A tyrosine on one helix of the bacterial Tol-pal system-associated acyl-CoA thioesterase marked the site, lying against both a strand and a helix of an 88-residue minibinder.

Target sequence: MAAHEITARVYYEDTDAGGVVFYGNYMKFAERGRTELLRAIGFENSTLAREAGVLFVVRRITAEYMKPARLDDLLTIKTALKKVNNASFEMFQSIFCQNQMIFSMDVTLVTINMDGKPVRLPDNLRDKLSNFSV

Starting binder: HLRLLVRRSVTMRLPGEGGDPADISVDYEIFRDEDGPEPAAVLRMTIDPDVVPQEPDAGERVVALNRRSLDAVAAYLQREVAAALAAS

Co-folded model of the target and the binder:
């Protein structure tokens, strides 16, 4: 499966008193992974919003937290396209520590305008996303 | 090697897109991982906002999960996992 990768180091700010990463931070790492996938195919969230009037919102998440991450762990965040529609796309994201998957997520993103209504993905973005998933 | 501790569905009333509250369904399962040297849990969850149709002539607005709602769900589930492990 073709996947985009980034890494993130776990810092104190990411952990609770026991040195374990907060569950909410896994979603933040995943969001960074999605943002960097867009950058790698030539798109930035700010430019899409300003120039195309397009925003992405999360409609649905199914996730599994398998093992905790801890302070100083180096995480690999992988992001893959599962499906690209006219106004939405589905991604599978996974986080690895020492080559072991510790978190996975299926996420559905919807393209909306500034009024919150669904709009089509710009054609060039839709094409780039579709070609990445192949 | 996973032992089920909790299987639960809750509806949380959280801020939605546009500022109005939305009902967010959270289905989750918490398992104890029996193979590790420390107490550990596996959490599975699905977060799915309820769809509320907009005015028929205005098109349907998307009910979406914003950052504040995702953080609230995560904090809730973190407490549920801690409680489930402590009771096991």
């Amino acid at each position: 499966m073709a996947a985009h990768e980034i890494t993130a180091r776990v810092y104190y700010e990411d952990t609770d008193a026991g040195g374990v990463v907060f569950y909410g931070n896994y979603m933040k790492f995943a969001e960074r992974g999605r943002t960097e996938l867009l950058r790698a195919i030539g798109f930035e969230n700010s430019t899409l919003a300003r120039e195309a009037g397009v925003l992405f919102v999360v409609r649905r998440i199914t996730a599994e937290y398998m093992k905790p991450a801890r302070l100083d762990d180096l995480l690999t965040i992988k992001t893959a396209l599962k499906k690209v529609n006219n106004a939405s796309f589905e991604m599978f994201q996974s986080i690895f520590c020492q080559n072991q998957m510790i978190f996975s997520m299926d996420v559905t993103l919807v393209t909306i305008n500034m009024d919150g209504k669904p709009v089509r993905l710009p054609d060039n973005l839709r094409d780039k996303l579709s070609n990445f998933s192949v | 090697h996973l032992r089920l501790l909790v299987r639960r569905s809750v509806t949380m009333r959280l801020p939605g897109e546009g500022g109005d509250p939305a009902d967010i369904s959270v289905d989750y399962e918490i398992f104890r991982d029996e193979d590790g040297p420390e107490p550990a849990a596996v959490l599975r969850m699905t977060i799915d906002p309820d769809v509320v149709p907009q005015e028929p002539d205005a098109g349907e607005r998307v009910v979406a999960l914003n950052r504040r709602s995702l953080d609230a769900v995560a904090a809730y589930l973190q407490r549920e996992v801690a409680a489930a492990l402590a009771a096991s």

That tyrosine was the target's Y23. Beside it, the binder's third strand paired with the target strand carrying I61, A63 and Y65, while the binder's helix ran alongside. All structures and changes in binding described here were computed, and none was measured. Each mutant was made from the reference, the best binder so far, and compared with it.

## Mutant 1

M to A at strand position 45, with A to G at helix position 74, ranked far higher than the start and became the reference. Position 45 kept its backbone hydrogen bond to target A63 but stopped packing against A63 and Y65, while position 74 now only grazed target Y23. The binder shifted, bringing its I47 against target I61. Less bulk may have let the strands settle together, though neither substitution was tested alone.

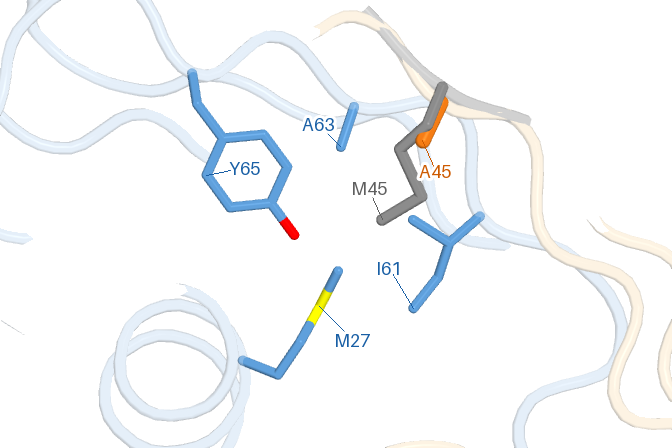
M to A at position 45, with the old side chain gray, the new one orange, and target M27, I61, A63 and Y65 blue. Only one of the repeated predictions is pictured each time, with dashes for its possible hydrogen bonds; the text follows the consensus of the predictions, so the two can differ.

## Mutant 2

V to P at position 42 and A to F at position 45, both in the strand, ranked far lower. The proline lost the valine's packing against target M66. The phenylalanine reached target M27, I61, A63 and Y65, but binder I47 lost its packing with I61. Ring bulk or proline's poor fit in strands could have been responsible.

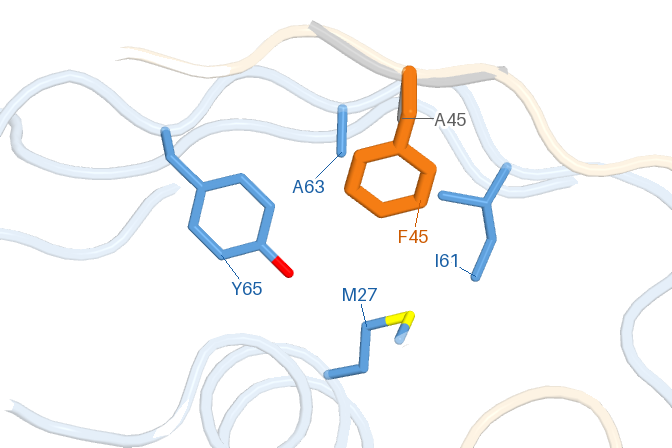
A to F at position 45, among target M27, I61, A63 and Y65.

## Mutant 3

With D to E at helix position 71, the binder ranked lower. The longer acid kept the salt bridge to target K28 and added packing there. However, the binder moved and its strand lost packing with target V58, R60 and I61, which may have outweighed the local gain.

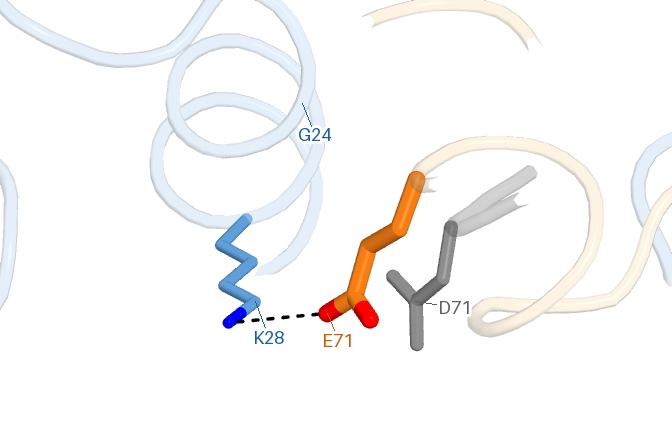
D to E at position 71, near target G24 and K28.

## Mutant 4

G to L at helix position 74 ranked lower. Where glycine had made little contact, leucine pressed against target Y23, M27 and Y65. The binder shifted and its I47 came away from target I61, suggesting that a large side chain here acted as a wedge.

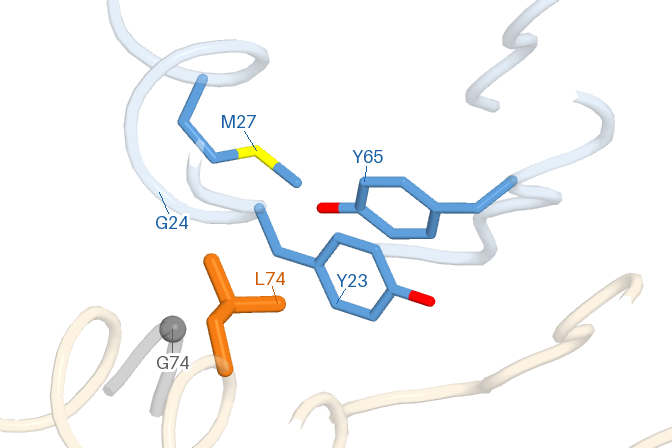
G to L at position 74, facing target Y23, G24, M27 and Y65.

## Mutant 5

Combining T to K at strand position 46 with Q to V at helix position 78 gave a mutant that ranked far lower. The threonine had hydrogen-bonded to target T62, and the glutamine to the backbone of target Y23. The mutant could not be placed reliably on the target, so its contacts offered no explanation.

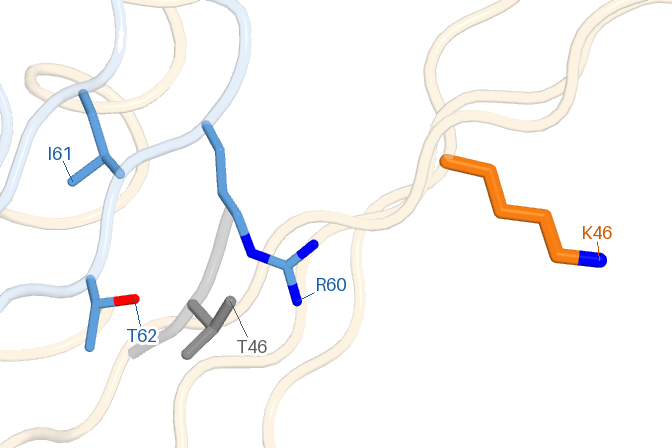
T to K at position 46, overlaid on the reference pose beside target R60, I61 and T62.

## Mutant 6

Two strand substitutions, R to K at position 44 and A to L at position 45, together ranked lower. Lysine still touched target E64 but lacked arginine's salt bridge. Leucine reached target Y65, while the binder shifted and lost the hydrogen bond from its T46 to target T62. Either the missing charge pair or the added bulk may have mattered.

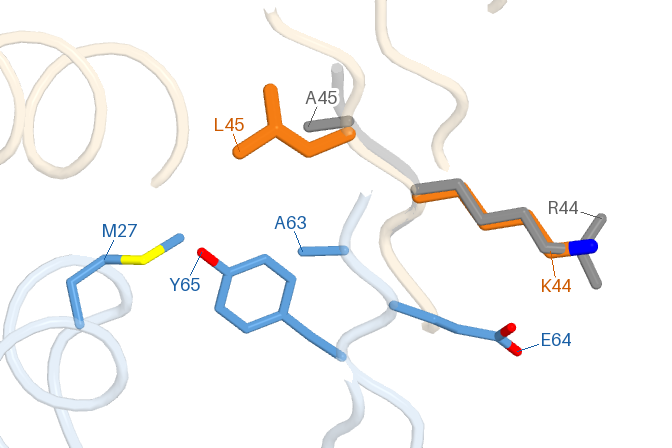
A to L at position 45 and R to K at position 44, with target M27, A63, E64 and Y65.

## Mutant 7

On its own, A to F at position 45 ranked lower. The ring gained contact with target M27 and I61, but the backbone hydrogen bond to target A63 disappeared, as did packing by binder I47. A small residue here seemed to serve the strand pairing better than extra hydrophobic surface did.

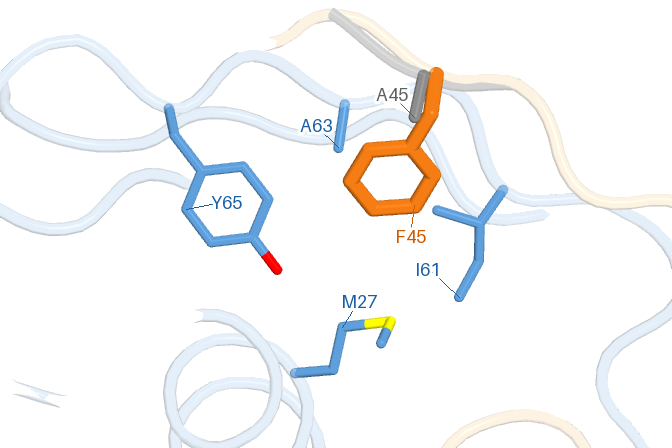
A to F at position 45, beside target M27, I61, A63 and Y65.

## Mutant 8

Q to G at helix position 78 left the rank about the same and was not kept. Packing against target F22 and Y23 was lost, along with the hydrogen bond to the Y23 backbone. Those contacts were apparently dispensable, or were offset as binder Q54 met target G116 and K117.

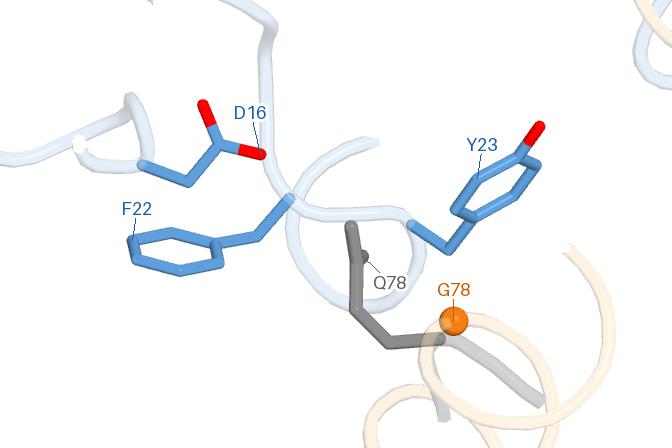
Q to G at position 78, near target D16, F22 and Y23.

## Mutant 9

L to I at strand position 43, with V to K at helix position 63, ranked about level with the reference, which stayed. Isoleucine preserved leucine's packing against target Y23 and Y65 and its backbone bond to Y65, as might be expected of a similar hydrophobe. Position 63 traded target L55 for F56 and V57, with no evident benefit.

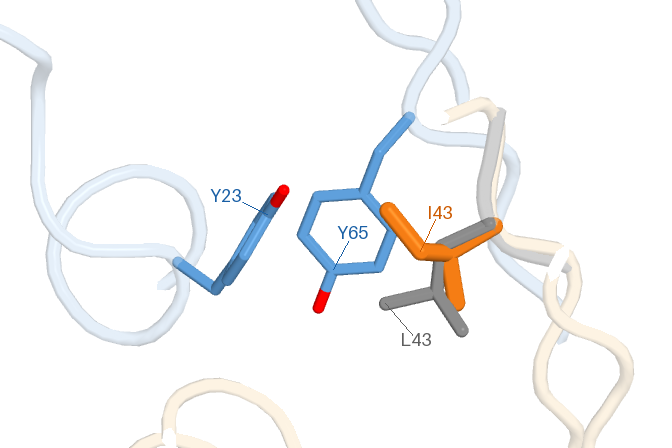
L to I at position 43, against target Y23 and Y65.

## Mutant 10

The binder ranked lower with P to L at strand position 49 and R to A at helix position 67. Leucine exchanged proline's packing against target V58 for a backbone hydrogen bond to target R59. Alanine removed the salt bridge to target E31, and the binder shifted. That lost bridge was a plausible cost, but it was not isolated.

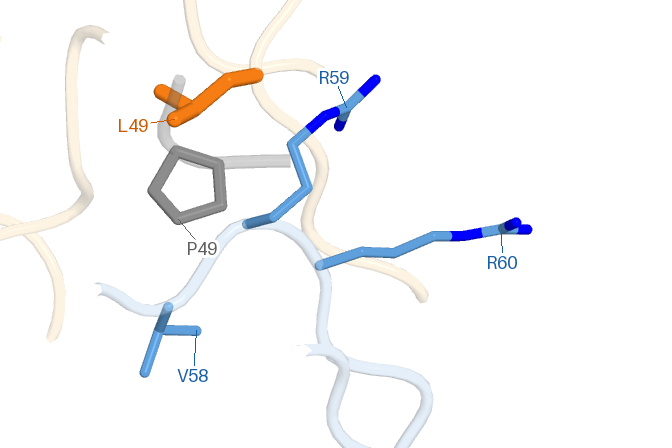
P to L at position 49, alongside target V58, R59 and R60.

## Mutant 11

P to I at position 49 ranked higher and was carried forward in the new reference. Packing against target V58 gave way to backbone pairing with target R59. Proline has no amide hydrogen to donate, whereas isoleucine has one, and its branched side chain favors strands. The gain probably came from extending the pairing, since the earlier leucine had bonded to R59 without joining backbone to backbone.

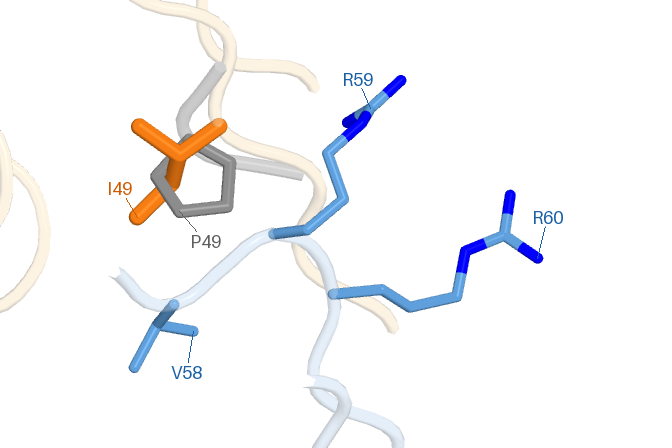
P to I at position 49, alongside target V58, R59 and R60.

## Mutant 12

E to F at helix position 60 made no real difference to the rank and was set aside. Glutamate had rested against target M114, and phenylalanine also reached target A49 and L55. Covering more of this hydrophobic patch did not improve predicted binding.

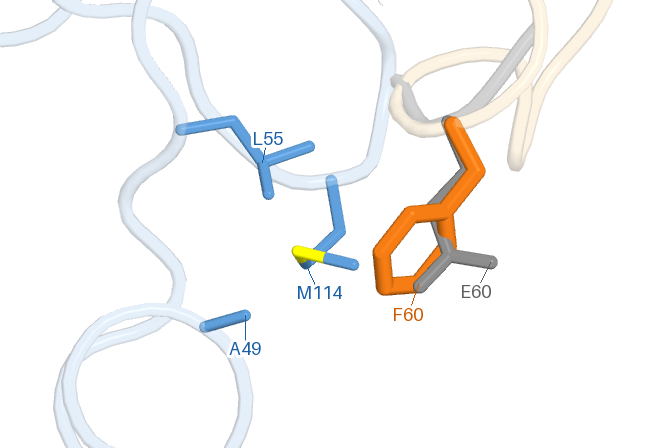
E to F at position 60, with target A49, L55 and M114.

## Mutant 13

R to V at position 44 and D to A at position 50, both in the strand, ranked far lower. Valine touched target E64 but could not form a salt bridge, and alanine lost aspartate's faint contact with target R59. Binder D57 and A58 also lost hydrogen bonds to the target loop at D115 and M114. Both replacements of binder R44 had thus accompanied a decline, though neither was made alone.

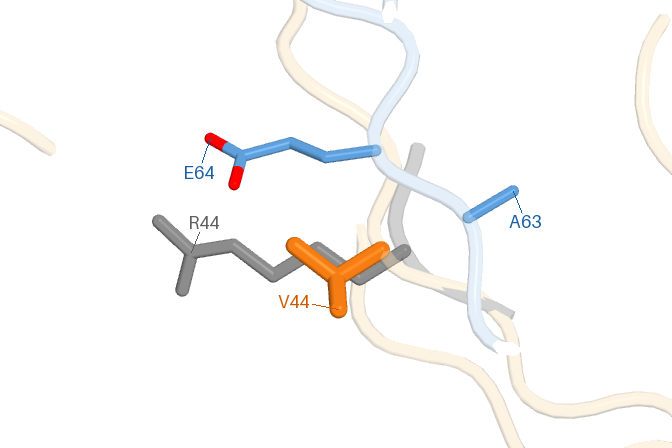
R to V at position 44, next to target A63 and E64.

## Mutant 14

A mutant with L to N at position 43 and D to W at position 48 ranked far lower. Asparagine kept the strand's contacts with target Y23 and Y65 but put a polar group against their rings. Tryptophan lay against target R60 without aspartate's salt bridge. Either mismatch could have contributed, as could the loss of hydrogen bonds to target M114 and D115.

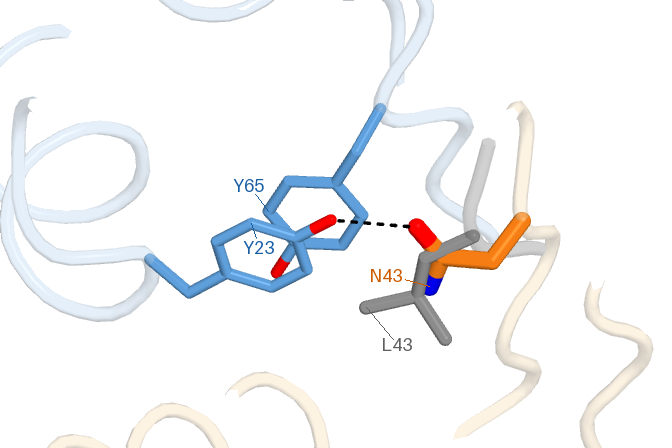
L to N at position 43, against target Y23 and Y65.

## Mutant 15

After D to A at helix position 71, the rank was essentially unchanged, and the reference stood. In this reference the aspartate only brushed target K28, and alanine made no lasting contact. The acid therefore seemed to contribute little.

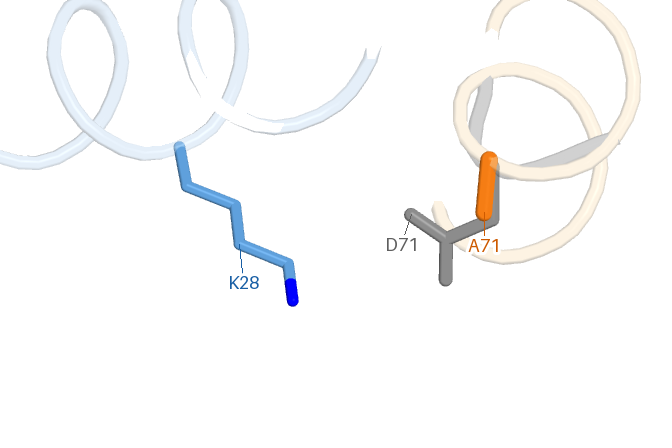
D to A at position 71, near target K28.

## Mutant 16

D to P at loop position 57, together with D to N at helix position 71, ranked far lower. Proline removed a repulsion with target D115, but also the backbone hydrogen bond to it. The binder shifted, and its A58 and G59 lost their backbone bonds to target M114. Position 71 remained marginal to the interface and had tolerated alanine, so the proline was the likelier cause.

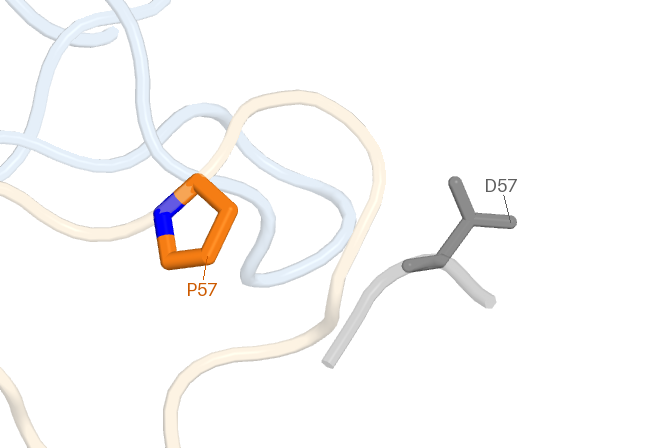
D to P at position 57, with the reference binder overlaid on the mutant's pose.

## The final design and what the target favored

The best design was mutant 11, which ranked far higher than the start and had a confidently predicted interface. It carried M to A at position 45, P to I at position 49 and A to G at position 74.

Final binder: HLRLLVRRSVTMRLPGEGGDPADISVDYEIFRDEDGPEPAAVLRATIDIDVVPQEPDAGERVVALNRRSLDAVGAYLQREVAAALAAS

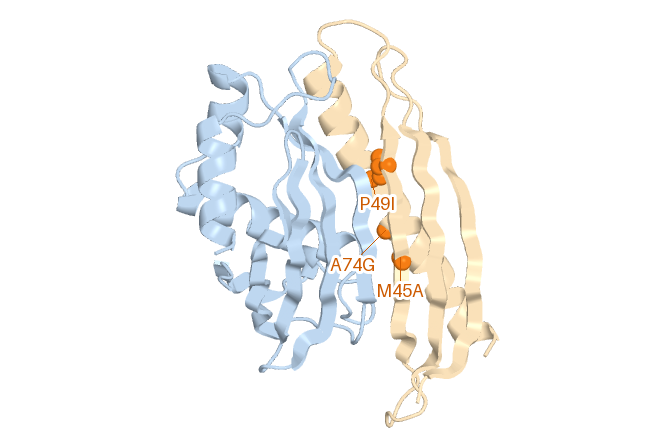
The final complex, with the target pale blue, the binder pale orange and the side chains that differ from the start as orange spheres.

The predictions favored a binder strand whose positions 43, 45, 47 and 49 paired through the backbone with target Y65, A63, I61 and R59. That meant leucine or isoleucine at 43, a small alanine at 45, the existing isoleucine at 47, and isoleucine rather than proline at 49. Helix position 74, facing target Y23, did best small.

Less certainly, because the evidence came from paired substitutions, they favored keeping binder R44, D48 and R67 opposite target E64, R60 and E31, and binder T46 opposite target T62. The same held for the backbone bonds from binder positions 57 to 59 to the target loop at M114 and D115.

Binder positions 60, 63, 71 and 78 each tolerated a substitution without gain, although glutamate at 71 ranked lower. The changes to avoid, by these predictions, were bulk at 45 or 74 and, probably, broken salt bridges along the strand or proline where the backbone needed to donate a hydrogen bond.